Side-chain swaps in a nanobody against a bacterial DUF5615 protein

The surface this nanobody covers is mostly helical, with neighbouring loops completing the site. It mixes small polar side chains with nonpolar ones, and it belongs to a bacterial DUF5615 domain-containing protein.

The target sequence is MRLLIDMNLSPKWADFLEGAGYEATHWSKLGAPDATDPELMTFATSHGYVIITHDLFGAILAATQGMGPSVVQVRADDLDPAAIGPQIVAALHQAGQALTEGALVTVDPARSRITLLPINREISGNANAHTGELPASFNED

The starting nanobody is QLQLVESGGGLVQAGGSMRLSCAASRNVRHAIMGWHRQAPGKQRELVAKIGDEGIIYADSVKGRFTISRDNTKNTVYLQMNSLKVEDTAVYYCAALLATTFELYWGQGTQVTVSS

Structure prediction before any mutation:
């Protein structure tokens, strides 16, 4: 899977995720810095990217009814890879197959929690949402 | 306003084939185009979508259905082979526009697969 880092996260995320073995590119290398969320999402879908972002994409993704990209939504106060990078890598590993098939994955490092919502079908309430637990540290392996 | 008009639905026997077409009223060259379906009493589900560099199929149709597009005609197709009774549904064309991220729907076409 190919990772696209949104402008609301540091370009250091691309280097960190590449060091962890993922193909990752920051949006600043691909498009205009003032691109809208719809522009980013359409680009990601057309080029087979999973978006990593701090923004709340849940409502806009639900409205696409599976036509939009997979998204990893990071819910944290400290967005530096040094602070939360290991938990994001653990989430990518845990949710990798679902992200390939179409999902919104929300990662909350402070609560050690991941929520997985498949987006490849019409959503009626929370019937398809899944909640998991992240390890408290990077050394899950 | 973008309008989408489906055609090609109807009655077919199990094991048969059918091709759906969706004509767009204006240029959709860079849109994400897709097909969804809704069986009686079920939620609408994505069947297939096509963008510039990727095609995604639902697991239930992989290997049997093929999505394609002809940008010169602003048309997207769904070739459905090895049809099963479970494929009986109303099939909807969808377009997600790149610049506005707006989702447009056709009116749907009925596909009925008889045993």
């Amino acid at each position: 899977m190919r990772l696209l880092i949104d402008m609301n996260l540091s370009p250091k995320w691309a280097d960190f995720l590449e060091g962890a073995g993922y193909e990752a590119t920051h949006w600043s290398k691909l498009g205009a810095p003032d691109a809208t969320d719809p522009e980013l999402m359409t680009f990601a879908t057309s080029h087979g990217y999973v978006i990593i972002t701090h923004d709340l994409f849940g409502a806009i993704l639900a409205a696409t009814q599976g036509m939009g990209p997979s998204v990893v939504q990071v819910r944290a106060d400290d967005l530096d890879p040094a602070a939360i990078g290991p938990q994001i890598v653990a989430a990518l590993h845990q949710a990798g197959q679902a992200l390939t098939e179409g999902a919104l994955v929300t990662v909350d490092p402070a609560r050690s929690r991941i929520t997985l919502l498949p987006i490849n079908r019409e959503i009626s309430g929370n019937a398809n949402a899944h909640t998991g637990e992240l390890p408290a540290s990077f050394n899950e392996d | 306003q973008l309008q989408l008009v489906e055609s090609g639905g109807g009655l077919v026997q199990a094991g048969g084939s059918m091709r759906l077409s969706c004509a767009a009223s204006r240029n959709v060259r860079h849109a994400i185009m897709g097909w969804h379906r809704q069986a009686p009493g079920k939620q609408r589900e994505l069947v297939a979508k096509i963008g510039d560099e990727g095609i995604i199929y639902a697991d239930s149709v992989k290997g049997r259905f093929t999505i394609s597009r002809d940008n010169t005609k602003n048309t997207v197709y769904l070739q459905m082979n090895s049809l099963k009774v479970e494929d009986t549904a109303v099939y909807y064309c969808a377009a997600l526009l790149a610049t506005t991220f707006e989702l447009y729907w056709g009116q749907g076409t009925q596909v009925t697969v008889s045993s």

Residues are numbered sequentially along each chain, not by an antibody scheme. Every structure and outcome here is computed, and nothing has been measured in a laboratory.

At the start, the binder's CDR3 loop lies across the target from Pro38 and Thr42 to Thr64 and Met67. CDR2 meets target Ser46 and His47, while the framework reaches target Gln65 and Glu122. Each variant is made from the best design so far and compared with it.

What happens with Phe101Asn, in the binder's CDR3? Predicted binding is reduced. The phenylalanine ring rests against target Pro38, Met41, Thr42, Ile60 and Thr64, a largely nonpolar patch. With asparagine, the binder cannot be placed reliably, so its new contacts are unknown. A small polar amide is probably a poor cover for that patch.

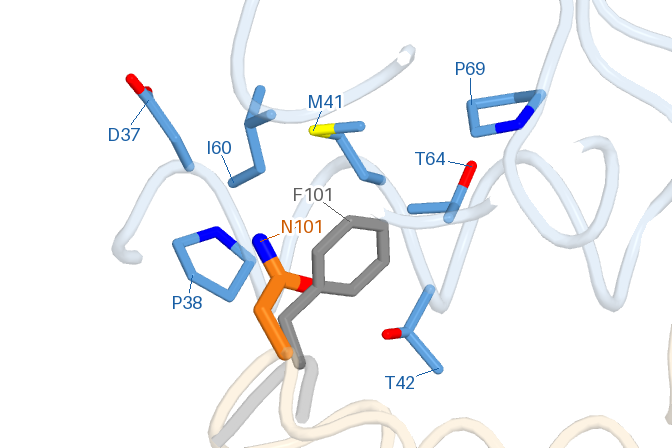
Phe101Asn is laid onto the earlier pose, with the old side chain gray, the new one orange and target residues, including Pro38, Met41 and Ile60, blue. Throughout, dashed lines are the polar contacts of just the one model drawn; only those that persist from model to model count as bonds in the text.

How does Leu103Ser fare, a little further along CDR3? This variant is expected to be a weaker binder. Leucine touches target Thr64 and Met67, whereas the serine variant has no dependable modelled position. Serine is likely too short and polar to replace that packing.

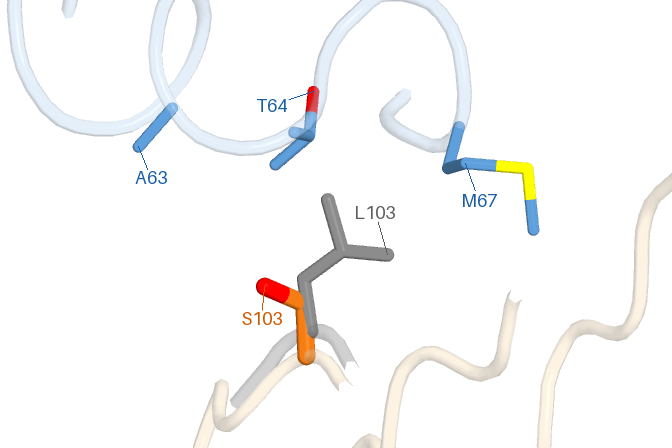
Leu103Ser is overlaid on the earlier pose beside target Ala63, Thr64 and Met67.

What about Ala98Ile, which puts a branched side chain into CDR3? The predicted effect is negative. Alanine sits against target Thr42 and hydrogen-bonds to it through the backbone. The isoleucine complex is too uncertain to read, but a backbone held so near the target may leave little room for branching.

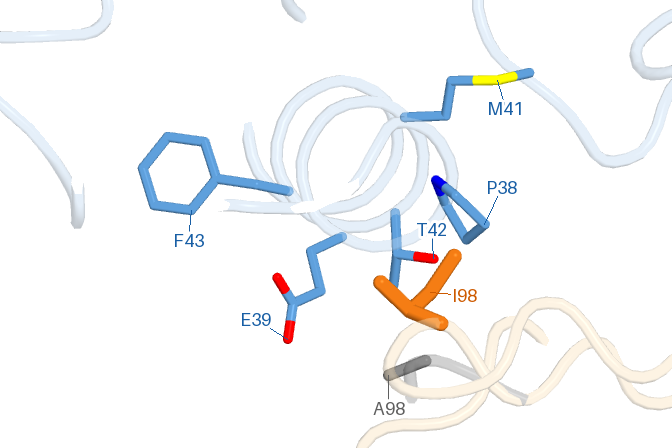
Ala98Ile is set on the earlier pose near target Pro38, Glu39 and Thr42.

What does the flexible, unbranched chain of Ala98Met do there? It reduces predicted binding. No trustworthy arrangement emerges to show what becomes of alanine's contacts with target Thr42. Since methionine has no branch, size may matter more than shape.

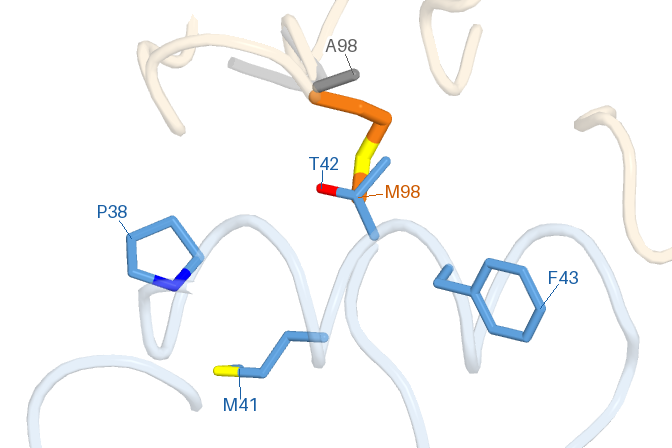
Ala98Met is superimposed on the earlier pose by target Met41, Thr42 and Phe43.

How would you call Leu96Gln, also in CDR3? It gives a weaker predicted binder. Leucine lies against target Thr64 and Met67, and with glutamine the binder's placement becomes uncertain. An amide there would plausibly give up its hydrogen bonds to water without finding good replacements.

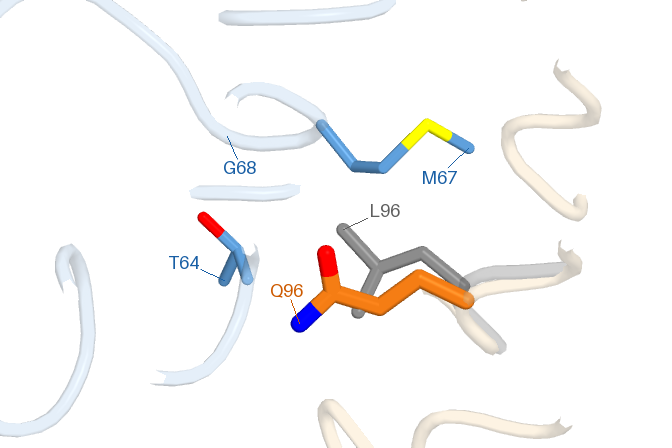
Leu96Gln appears on the earlier pose with target Thr64, Met67 and Gly68.

Suppose the swap is Ala98His, bringing a polar ring into CDR3: what follows? Predicted binding is reduced. Histidine could in principle hydrogen-bond to target Thr42, alanine's partner, but no reliable complex supports that. Bulk is again a likely cause, and the starting sequence remains the best design so far.

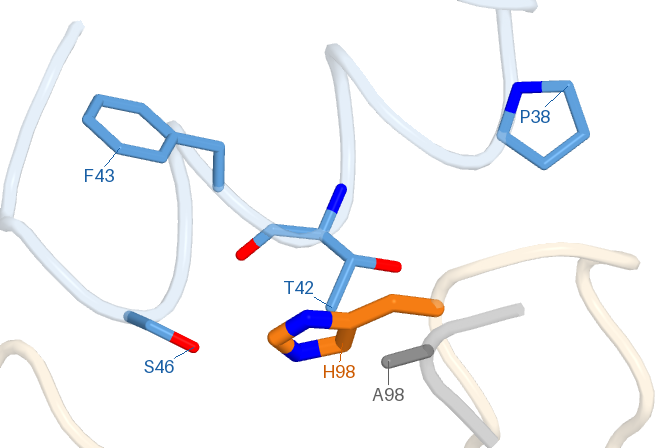
Ala98His is laid over the earlier pose near target Thr42, Phe43 and Ser46.

What does Glu53Asp do, shortening an acidic side chain in CDR2? Predicted binding is greatly improved, and the swap is carried forward. Glutamate makes a backbone-to-backbone hydrogen bond with target Ser46 and leans on His47. Aspartate keeps both contacts and adds a hydrogen bond to His47. Binder Asp52 also gains a backbone bond to target Ser46, and binder Leu103 now touches target Gln65. The shorter chain seems to put its carboxylate where the histidine can use it.

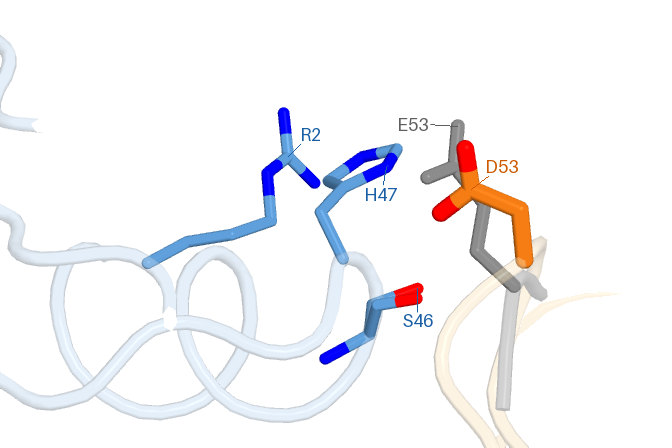
Glu53Asp is shown with target Arg2, Ser46 and His47.

And Asp53Asn, which keeps that shape but removes the charge? The predicted effect is strongly negative. Where aspartate bonds to target Ser46 and His47, asparagine leaves the binder without a convincing placement. Length alone therefore seems insufficient, and the charge, or the carboxylate's way of accepting hydrogen bonds, probably matters too.

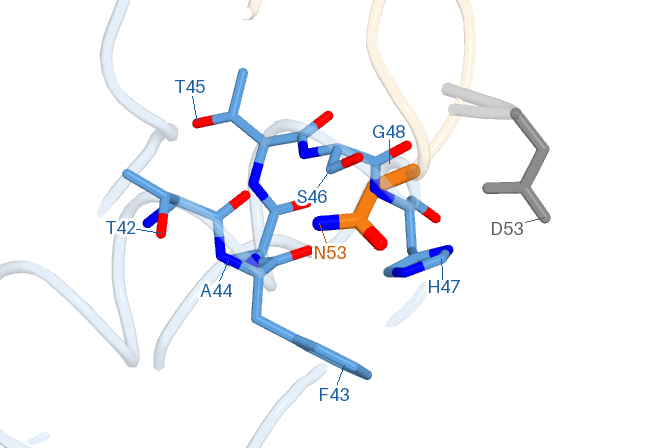
Asp53Asn is overlaid on the earlier pose beside target Thr45, Ser46 and His47.

Back in CDR3, what comes of Leu103Tyr? The variant is expected to be a much weaker binder. Leucine at this stage contacts target Thr64, Gln65 and Met67, while tyrosine's contacts cannot be assigned with confidence. Taken with serine, this suggests a preference for a medium-sized nonpolar side chain.

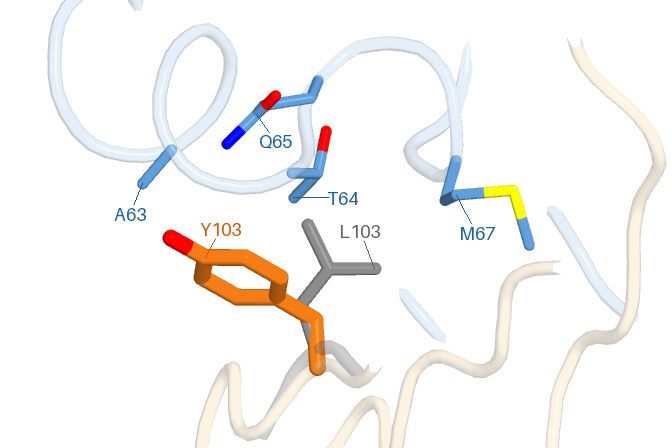
Leu103Tyr is set on the earlier pose by target Thr64, Gln65 and Met67.

How does CDR2 respond to Gly51Ser? Predicted binding is sharply reduced. Glycine only grazes target Ser46. Serine presses against it, but binder Ile32 loses its contact with that same residue and binder Asp52 loses its backbone hydrogen bond to it. The added side chain appears to hold its neighbours away, so a new contact can cost more than it brings.

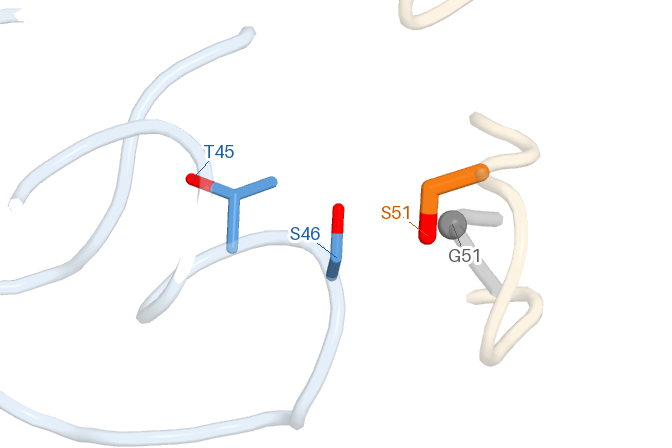
Gly51Ser is shown next to target Thr45 and Ser46.

What would you expect from Phe101Leu, trading the CDR3 ring for an aliphatic chain? The predicted effect is positive, and this becomes the best design so far. Leucine retains the ring's contacts with target Pro38, Met41 and Ile60 but not Thr64, and binder Leu103 leaves target Met67. In return, binder Thr99 meets target Glu39 and forms a backbone hydrogen bond to Thr42, while binder Asp52 reaches target His47. A smaller side chain that, unlike asparagine, stays nonpolar may let the loop settle more snugly.

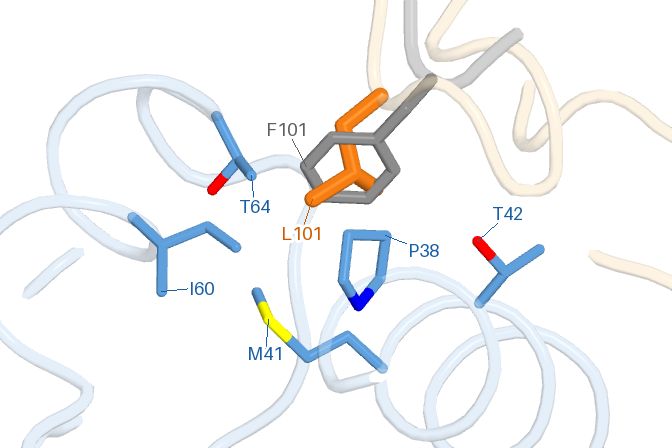
Phe101Leu is shown among target Pro38, Met41, Thr42, Ile60 and Thr64.

What about adding a methyl group to CDR2 with Gly54Ala? This is expected to be a stronger binder, and the swap is kept. Alanine preserves glycine's backbone hydrogen bond with target Ser46 and adds packing against His47. Binder Leu101 also picks up target Thr64. The methyl probably fills spare room beside the histidine, so glycines in the same loop need judging separately.

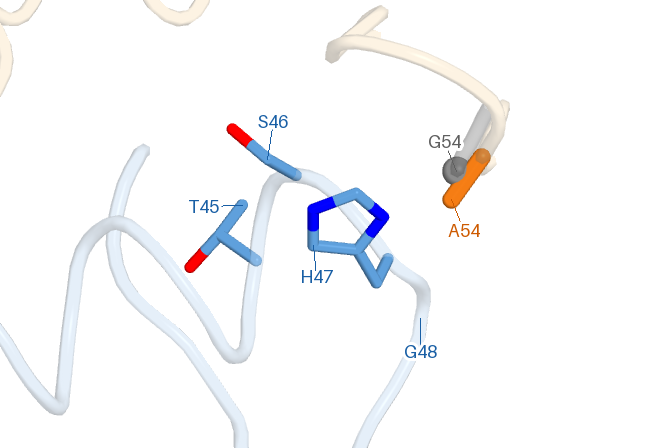
Gly54Ala is shown with target Thr45, Ser46, His47 and Gly48.

How does an aromatic ring fare next door, in Asp53Tyr? Predicted binding is reduced. Tyrosine keeps the backbone bond to target Ser46 and still touches His47, but loses aspartate's hydrogen bond to the histidine. Binder Asp52 also loses its contacts with both target residues. Ring packing apparently cannot replace what the short acid provides.

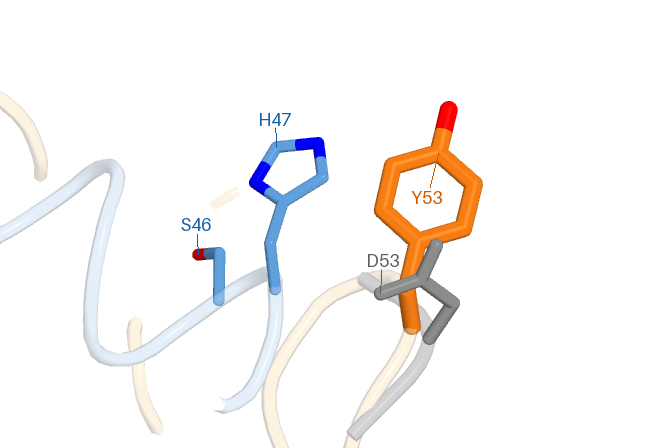
Asp53Tyr is shown beside target Ser46 and His47.

Where does Ala98Val leave CDR3? Its predicted effect is negative. In the best design so far, alanine merely brushes target Thr42. Valine makes fuller contact, but the backbone hydrogen bond from binder Thr99 to Thr42 disappears, as though the extra bulk props the loop away from the helix.

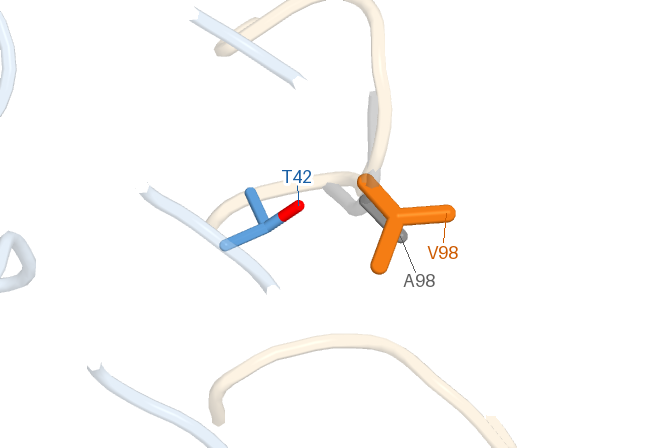
Ala98Val is shown with target Thr42.

What happens in CDR2 with Gly51Leu? A far weaker binder is predicted. Glycine lies just within reach of target Ser46, and with leucine no reliable complex is found. Since both a small polar side chain and a larger nonpolar one fare badly, lack of space is the likeliest explanation.

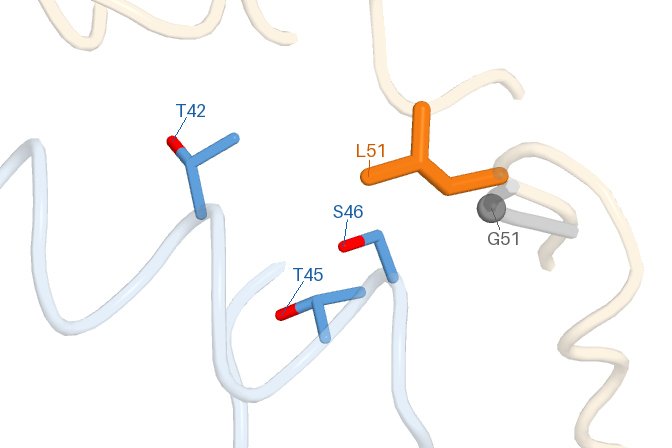
Gly51Leu is superimposed on the earlier pose near target Thr42, Thr45 and Ser46.

How does Ala98Leu turn out, with its branch further from the CDR3 backbone than valine's? Predicted binding is greatly reduced. Leucine turns alanine's light touch on target Thr42 into firm packing, but binder Thr99 loses both its hydrogen bond to Thr42 and its contact with target Glu39. Crowding would account for this and for every other swap tried at this position.

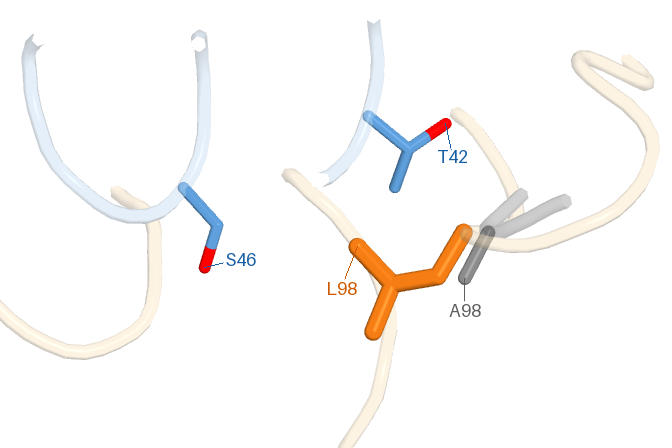
Ala98Leu is shown beside target Thr42 and Ser46.

The best design overall carries Glu53Asp, Gly54Ala and Phe101Leu. Its interface is modelled with confidence, and it is expected to be a much stronger binder than the start.

Its sequence is QLQLVESGGGLVQAGGSMRLSCAASRNVRHAIMGWHRQAPGKQRELVAKIGDDAIIYADSVKGRFTISRDNTKNTVYLQMNSLKVEDTAVYYCAALLATTLELYWGQGTQVTVSS

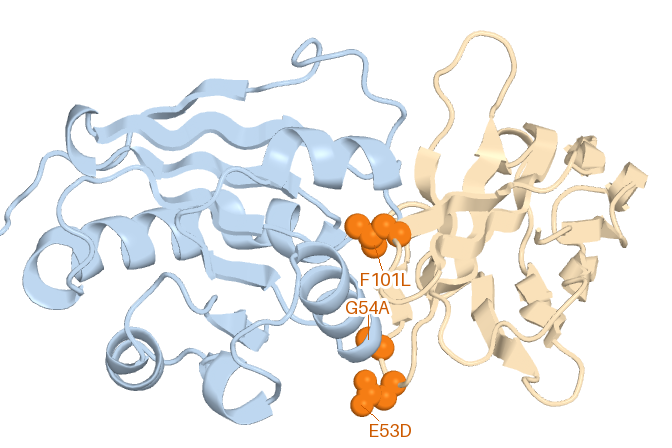
The whole final complex is shown with the target pale blue, the binder pale orange and the side chains that differ from the start as orange spheres.

So what does this target want from a binder? Around target Ser46 and His47, the predictions favor a CDR2 close enough to make backbone hydrogen bonds, with glycine at binder position 51, aspartate at 53 and alanine at 54. They disfavor adding a side chain at 51, and a longer acid, a neutral amide or an aromatic ring at 53.

In CDR3, the predictions favor medium-sized nonpolar side chains: binder Leu101 on target Pro38, Met41, Ile60 and Thr64, binder Leu96 on target Thr64 and Met67, and binder Leu103 on target Thr64 and Gln65. Binder position 98 does best as alanine, probably leaving Thr99 free to bond with target Thr42. Binder Ile32, Arg44, Lys49 and Trp105 also form part of the modelled interface, though no variant tests them. Above all, the predictions argue against polar replacements for the CDR3 leucines, and against extra bulk at 51 and 98, where the binder's backbone runs close to the target helix.